# Shaping an antibody against a helix-turn-helix protein

The target is a helix-turn-helix protein from Bacteroidota, possibly one domain of a larger chain. The site is mostly helical, mixing hydrophobic side chains with charged ones.

Target sequence: MEGRKLRCTQQVAILIRHLRRKKEYSQEYMAAHLDISQNAYSKLETGKIPMTIDRLCEVARILDIAPSDLLAEINADHHL

Starting antibody Fv: VH: QVQLVQSGAEVKKPGASVKVSCKASGYTFIDHNINWMRQAPGQGLEWMGWILPLLGNAKYADKFQGRVTFTLDTSISTAYMELSRLRSDDTAVYYCARSEILGYPFDYWGQGTLVTVSS VL: DVVMTQSPLSLPVTLGQPASISCRSSQSLLPSGPGKRLHWYLQKPGQSPQLLIYKTSNRASGVPDRFSGSGSGTDFTLKISRVEAEDVGVYYCMQGFVAPATFGQGTKLEIK

The two are predicted to dock like this:
């Protein structure tokens, strides 16, 4: 499973889920702070819907991380 | 308790390759990065890069780009570093170390693996 | 690459006396916050390095409170209030702000 190529959206979603879980935040907590349903938030974390730049900045603010640090961990060469 | 256990010492000739393993235990392997450093005899520490098991992404210091490859076997919580086209100045102790995702402090280190490159 | 310069490189100290090690970066580390990416390691004789101080001033687990770190920008300091025999080894600062991560040359602390 490692070495599998993923789109940038999917890589970001996986990182965000990991970071949310480390803070012990629920998906419901994130959804409430983003003013969206939990179901809509779940789709962001699975990579089923696009992550806009504004949405990324909002998620990063809630998680207290810099968007640039998050992007440094992904591999953009996996773009499809 | 967190532990990183590395493979044993290696003696190689110039031009060969070496593959060092780093087996992690005591934590969820995909929750942290694995970094690789080396230390030539009597010298300081040099960062070679990292691998992120969560995604399988790797980053290499420019000095090693093209000669080093980081790989994983997540089924046994193990990271590998392979260095090719060895030369005498690659003689060093090679270390793996754990860091947080999005962070660089290396909180746990392997015991080190001496790689000697001699003709 | 960011060059990390340590001073002194050799530090003989009498048991029970204070010690201080300086680390200077060739580039300010301020854009990532005051010293968030500056860390200290101790390598005792014959051992792997171990994390001592992270993010300038936070002691790693199990590190005695006689160790303290401070600094910002380009200038950072590690202090030991009372040196003990177990403190012998080589001390390294490291920046993790800009890839590649880079270490200082090391400061060898010895009991004289």

Binder residues carry H: for the heavy chain or L: for the light chain, and target residues have no prefix. Numbering is sequential along each chain. All structures and binding effects here are computed, not measured.

At the start, CDR-H2 leucines rest on I14 and L15, several heavy-chain residues surround E73, and salt bridges join H:E100 to K22 and L:R37 to D69. Each design is compared with its parent, the best design so far.

## 1. H:L102A/L:G33Y

Q: H:L102 lies against L19, I65 and D69, while L:G33 makes no steady contact. Briefly, what does H:L102A/L:G33Y do to binding?

A: It improves predicted binding and becomes the parent. In a shifted pose, H:A102 keeps the D69 contact and a backbone hydrogen bond to E73, L:Y33 meets A66, H:I101 reaches L19, and the H:D31 backbone bonds to K22. The smaller alanine may let CDR-H3 settle better, though either substitution could be responsible.

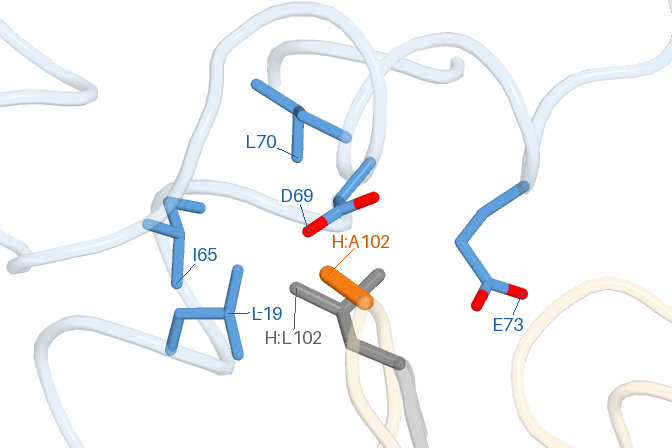
H:L102A near L19, I65, D69 and E73, with the old side chain gray, the new one orange and target residues blue. Throughout, dashed lines are the polar contacts of just the one model drawn; the text goes by what most predictions agree on, which may be fewer bonds.

## 2. H:W50N/H:I101N

Q: H:W50 and H:I101 both touch E73, and the isoleucine also meets L19. Does H:W50N/H:I101N retain, exceed or fall short of the parent's binding?

A: It falls far short in the prediction. The pose moves, H:N50 loses contact, and H:N101 trades L19 for D69, hydrogen-bonding to its backbone. New polar contacts apparently cannot replace the lost hydrophobic packing.

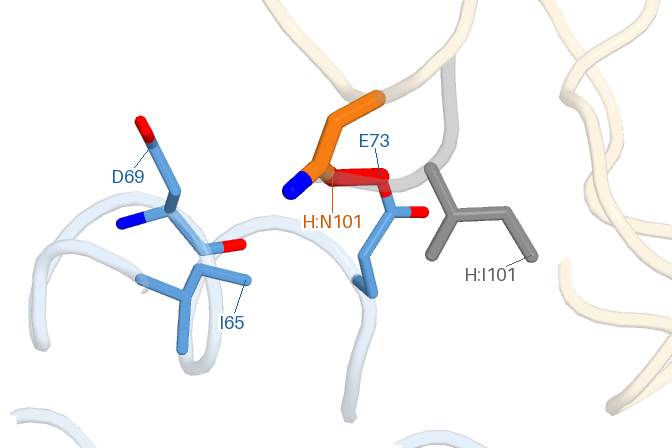
H:I101N with I65, D69 and E73, the parent overlaid on the new pose.

## 3. H:L54S/H:N57M

Q: H:L54 covers I14, L15 and H18, while H:N57 hydrogen-bonds to Q11 and the E73 backbone. Is H:L54S/H:N57M worth making?

A: Probably not, as binding is predicted to fall sharply. No reliable pose emerges. Removing a hydrophobic side chain and a hydrogen-bonding amide together plausibly loosens CDR-H2.

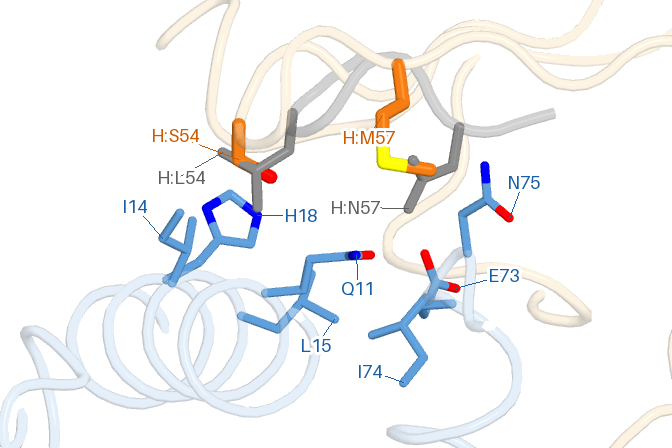
H:L54S/H:N57M with Q11, I14, L15, H18 and E73.

## 4. H:L52S/L:P31G

Q: H:L52 rests on E73, and L:P31 has no lasting contact. Imagine the parent with only H:L52S/L:P31G changed. How would affinity compare?

A: Predicted affinity is comparable, and the parent stays. The pose shifts, H:S52 only grazes E73, and L:G31 remains unengaged. The leucine's contact seems dispensable.

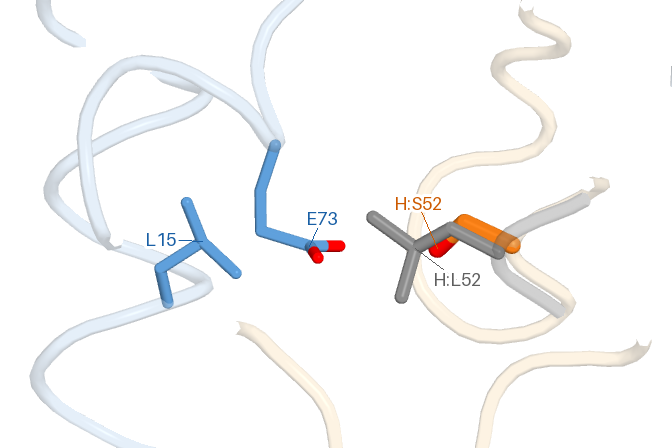
H:L52S with L15 and E73.

## 5. H:N33V/H:N57T/H:E100H/H:I101H

Q: H:N33 bonds to E73, H:N57 bonds to Q11 and E73, H:E100 pairs with K22, and H:I101 touches L19 and E73. Should H:N33V/H:N57T/H:E100H/H:I101H go into affinity maturation?

A: No, it seems to undermine modelled binding severely. H:H101 gains a hydrogen bond to E73, but H:V33 loses one, H:T57 releases Q11, and the K22 salt bridge disappears. Those polar losses probably outweigh the gains.

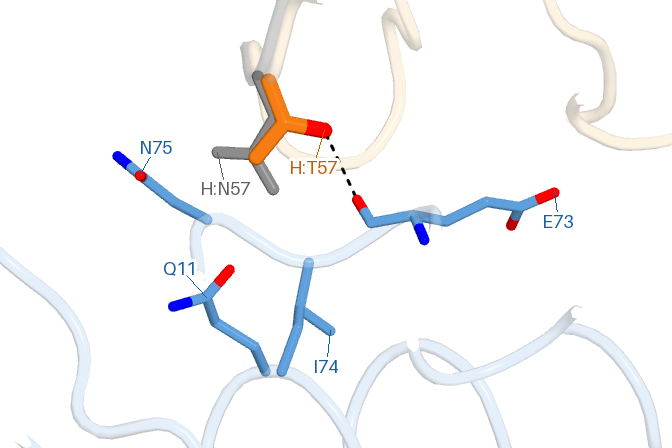
H:N57T with Q11, E73, I74 and N75.

## 6. H:L55I/H:I101T

Q: H:L55 sits against Q11, I14 and L15, and H:I101 against L19 and E73. Does H:L55I/H:I101T hurt binding?

A: Yes, predicted binding suffers badly. H:I55 no longer reaches L15, and H:T101 no longer reaches L19. Both substitutions look modest, suggesting that these target leucines need partners of the right shape and reach.

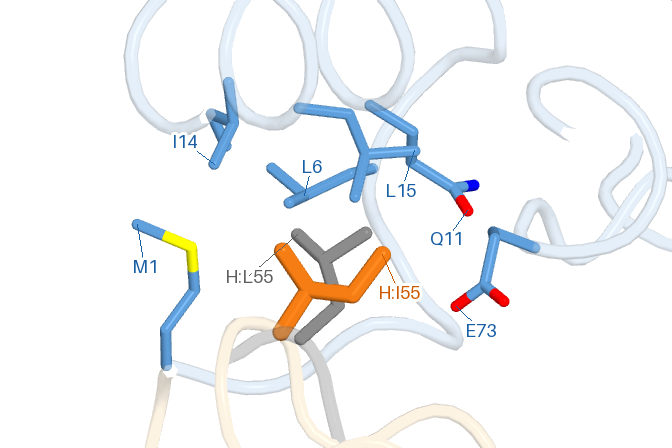
H:L55I with Q11, I14 and L15.

## 7. H:L52Y/H:E100W/H:A102Y/L:Y33W

Q: H:L52 touches E73, H:E100 pairs with K22, H:A102 meets D69 and E73, and L:Y33 meets A66. In short, how does H:L52Y/H:E100W/H:A102Y/L:Y33W affect binding?

A: It greatly impairs computed binding. H:W100 finds L19, and L:W33 spreads across R61, D64, I65 and A66. However, the pose moves, the K22 salt bridge goes, and H:L55 leaves L15. The added bulk may displace more useful contacts.

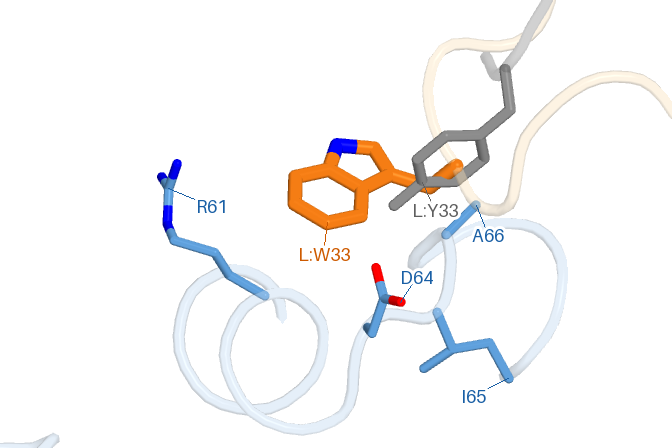
L:Y33W with R61, D64, I65 and A66, the parent overlaid on the new pose.

## 8. H:N33K/H:L52K

Q: H:N33 hydrogen-bonds to E73, and H:L52 leans on it. Does H:N33K/H:L52K match, beat or trail the parent?

A: It is predicted to trail far behind, with no trustworthy pose. Lysine complements glutamate in charge, but two long, charged side chains may be hard to accommodate here.

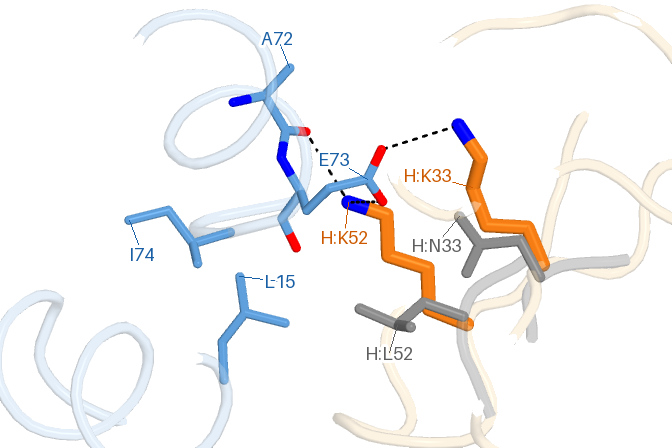
H:N33K/H:L52K with L15, A72, E73 and I74.

## 9. H:H32Y/H:A102S

Q: H:H32 brushes K22, while H:A102 touches D69 and bonds to E73 through its backbone. Is H:H32Y/H:A102S worthwhile?

A: Probably not, since binding is expected to fall. Both new residues keep the old contacts, but H:I101 leaves L19 and H:D31 loses its backbone bond to K22. Serine's polarity may suit this partly hydrophobic spot less well, though its effect is not isolated.

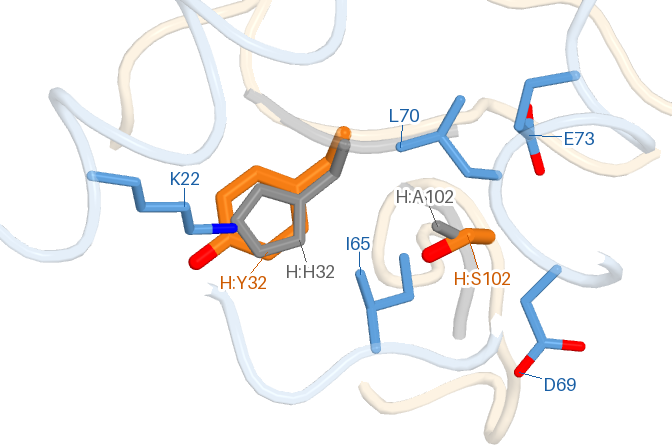
H:H32Y/H:A102S with K22, I65, D69 and E73.

## 10. H:D31N/H:L55I

Q: H:D31 bonds to H18 and K22, and H:L55 contacts Q11, I14 and L15. Picture the parent with H:D31N/H:L55I. Where would its affinity stand?

A: Lower, by prediction. H:N31 still touches H18 but loses both hydrogen bonds. H:I55 keeps its partners this time, yet H:L54 slips off L15 and H:I101 off L19. Either the missing bonds or the looser packing could explain the drop.

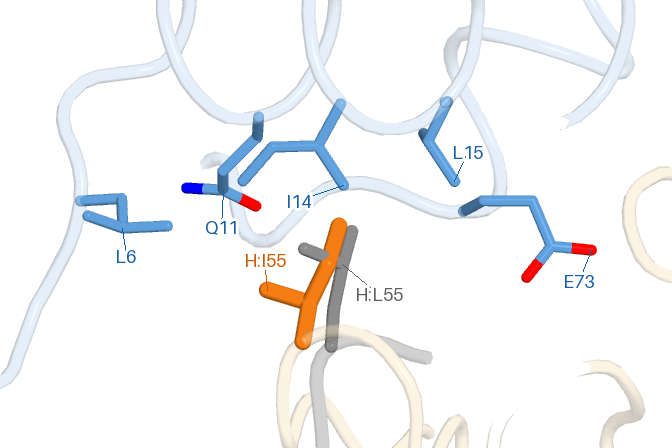
H:L55I with L6, Q11, I14 and L15.

## 11. H:W50F/H:L54D

Q: H:W50 flanks E73, and H:L54 lies across I14, L15 and H18. Does H:W50F/H:L54D belong in a maturation round?

A: No, it appears to weaken modelled binding. H:F50 still meets E73, although H:I101 no longer does. H:D54 hydrogen-bonds to H18 but abandons I14 and L15, likely because a carboxylate is a poor match for their hydrocarbon surface.

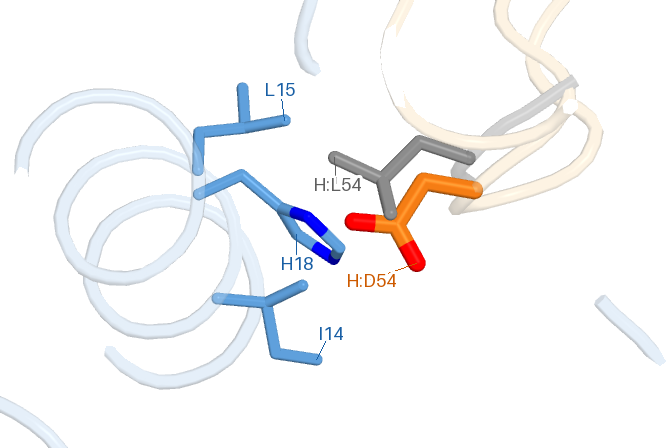
H:L54D with I14, L15 and H18.

## 12. H:S99R/L:L38F

Q: Neither H:S99 nor L:L38 consistently touches the target. Does H:S99R/L:L38F harm binding?

A: No, it is predicted to help, and this becomes the parent. H:R99 forms a salt bridge with E73, which H:L52 releases, and H:Y104 gains a hydrogen bond to D69. L:F38 makes no steady contact. The new charge pair is a plausible cause, but the phenylalanine could contribute indirectly.

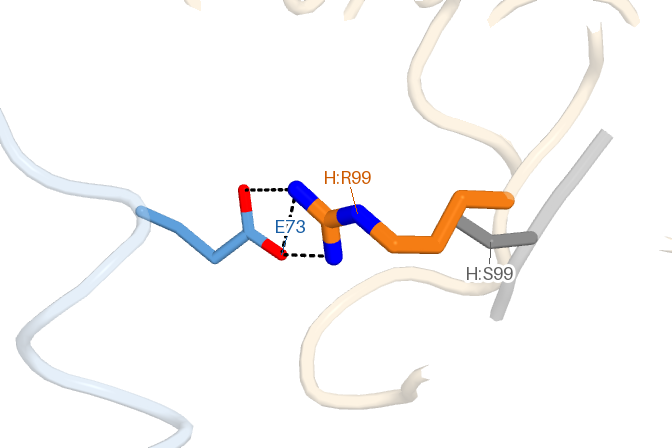
H:S99R with E73.

## 13. H:Y104K/L:Y33F

Q: H:Y104 now bonds to and rests on D69, while L:Y33 has no steady contact in this parent. Does H:Y104K/L:Y33F keep, surpass or fall below the parent's binding?

A: It falls below in the prediction. L:F33 touches C57, A66 and P67, but H:K104 fails to engage D69, and H:A102 loses its backbone bond to E73. A hydrogen-bonding ring may serve D69 better than a flexible positive side chain at this position.

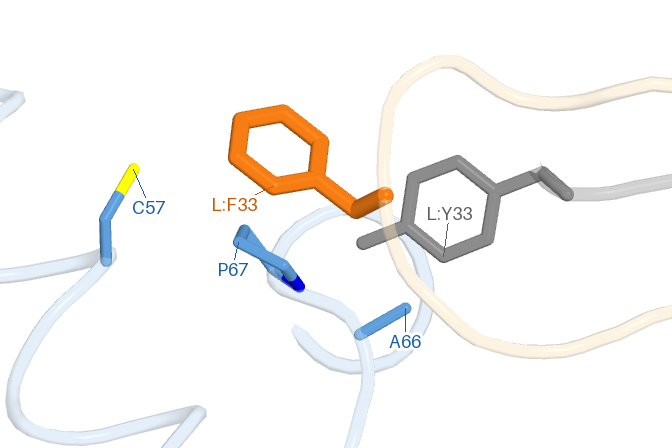
L:Y33F with C57, A66 and P67, the parent overlaid on the new pose.

## 14. H:L55W/H:G56Q

Q: H:L55 nestles against Q11, I14 and L15, while H:G56 has no regular partner. Would H:L55W/H:G56Q pay off?

A: Probably not, as a large loss is predicted. H:W55 keeps those contacts and adds R4 and L6, but H:L54 loses L15 and H:Q56 stays unengaged. Tryptophan may crowd its neighbour, or the loop may need glycine's flexibility.

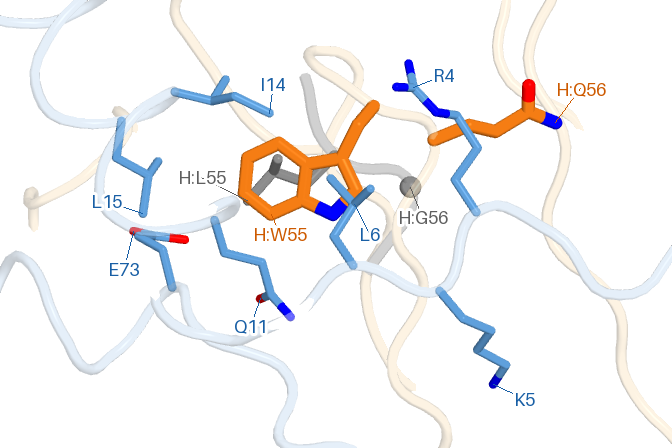
H:L55W/H:G56Q with R4, L6, Q11, I14 and L15.

## 15. H:I30T/L:K36R

Q: H:I30 skims H18, and L:K36 makes no stable contact. Suppose only H:I30T/L:K36R is introduced. How would affinity compare?

A: Computed affinity is roughly unchanged, so the parent stays. H:T30 still skims H18, and L:R36 just reaches A66 and D69. Both positions seem peripheral enough to tolerate these substitutions.

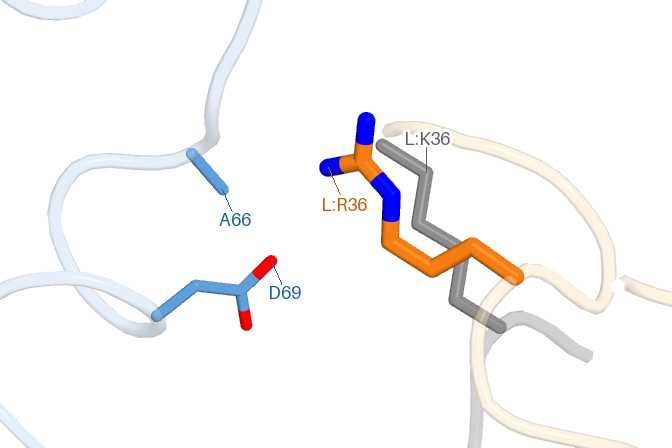
L:K36R with A66 and D69.

## 16. H:N33D/H:L54P/H:L55N/H:A102I

Q: H:N33 bonds to E73, H:L54 and H:L55 cover I14 and L15, and H:A102 meets I65, D69 and E73. Should H:N33D/H:L54P/H:L55N/H:A102I go forward?

A: No, modelled binding drops steeply, and the pose is too uncertain to read. Placing an acid beside E73 while removing both leucines is a likely cause, though no single substitution can be blamed.

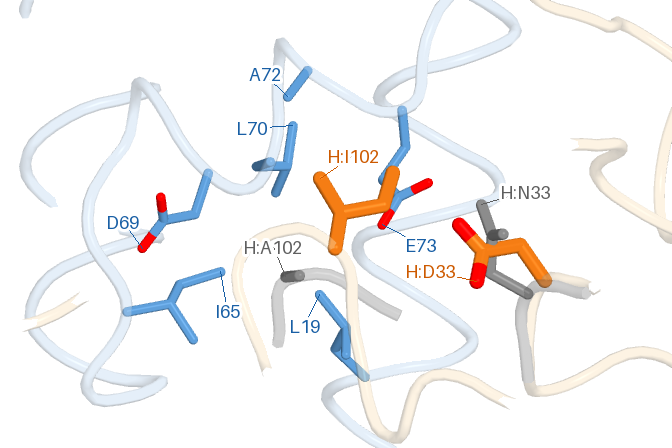
H:A102I and H:N33D with L19, I65, D69 and E73, the variant overlaid on the parent's pose.

## 17. H:H32Y/H:Y104H/L:P31G/L:G96S

Q: H:H32 grazes K22, H:Y104 bonds to D69, and L:P31 and L:G96 lack steady contacts. Does H:H32Y/H:Y104H/L:P31G/L:G96S hurt binding?

A: No, it helps predicted binding and becomes the parent. H:Y32 rests on K22 and hydrogen-bonds to it, H:H104 preserves the D69 contacts, and both light-chain positions remain unengaged. The K22 bond may contribute, but the same tyrosine does not form it in design 9, so its value seems to depend on context.

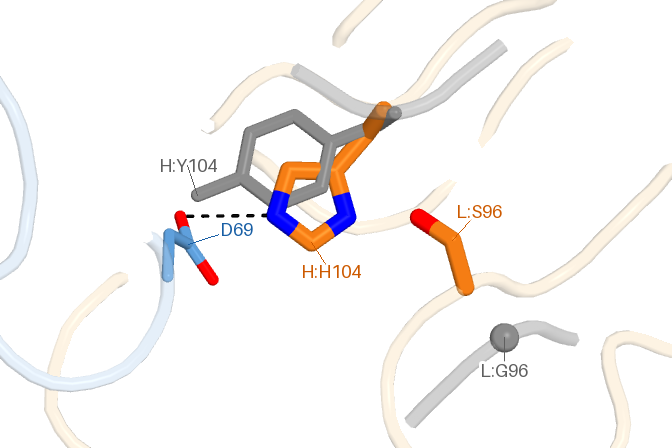
H:Y104H and L:G96S with D69.

## 18. H:I101Y/H:A102N/H:H104N/L:Y33L

Q: H:I101 touches L19 and E73, H:A102 lies on I65 and D69, H:H104 bonds to D69, and L:Y33 meets A66. Briefly, what does H:I101Y/H:A102N/H:H104N/L:Y33L do?

A: It strongly impairs predicted binding. H:Y101 reaches L19 and I65, but the pose shifts and both new asparagines leave D69. The H:R99 salt bridge and the H:Y32 hydrogen bond also vanish. Reshaping CDR-H3 probably pulls these contacts out of alignment.

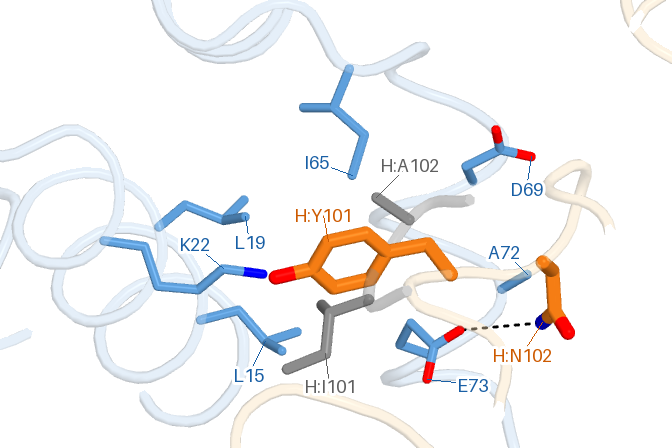
H:I101Y and H:A102N with L19, I65, D69, A72 and E73, the parent overlaid on the new pose.

## What this target wants

Design 17 is the best overall, with far better predicted binding than the start. It carries H:H32Y/H:S99R/H:L102A/H:Y104H and L:P31G/L:G33Y/L:L38F/L:G96S.

Final sequence: VH: QVQLVQSGAEVKKPGASVKVSCKASGYTFIDYNINWMRQAPGQGLEWMGWILPLLGNAKYADKFQGRVTFTLDTSISTAYMELSRLRSDDTAVYYCARREIAGHPFDYWGQGTLVTVSS VL: DVVMTQSPLSLPVTLGQPASISCRSSQSLLGSYPGKRFHWYLQKPGQSPQLLIYKTSNRASGVPDRFSGSGSGTDFTLKISRVEAEDVGVYYCMQSFVAPATFGQGTKLEIK

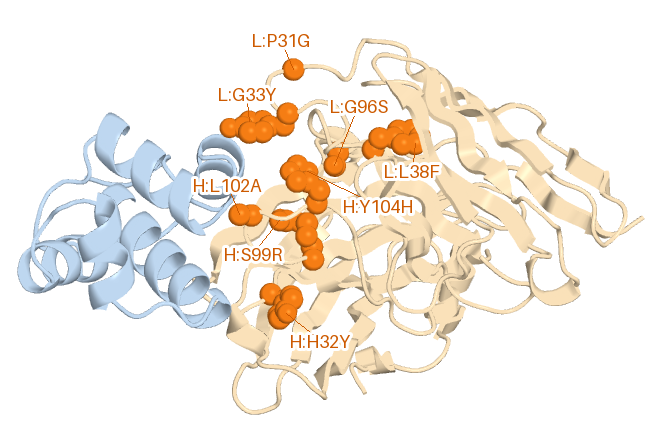
The final complex, with the target pale blue, the binder pale orange and side chains that differ from the start as orange spheres.

Because every design combines substitutions, preferences at single positions are inferences. The predictions favor medium-sized aliphatic residues on the hydrophobic surface: H:L54 and H:L55 against I14 and L15, and H:I101 against L19. Beside them, small nonpolar H:A102 fits against I65 and D69 while its backbone bonds to E73.

They also favor well-placed partners for the polar residues. E73 takes a salt bridge from H:R99, hydrogen bonds from H:N33 and H:N57, and aromatic cover from H:W50. D69 pairs with L:R37 and a hydrogen-bonding ring at H:104. K22 pairs with H:E100 and H:Y32, H18 with H:D31, and Q11 with H:N57. At the edge, L:Y33 rests on A66.

The predictions argue against polar replacements at H:54, H:55 and H:101, extra bulk at H:55 or H:102, either charge at H:33, and giving up the K22 salt bridge. New contacts at the rim do not appear to compensate for disturbing this core.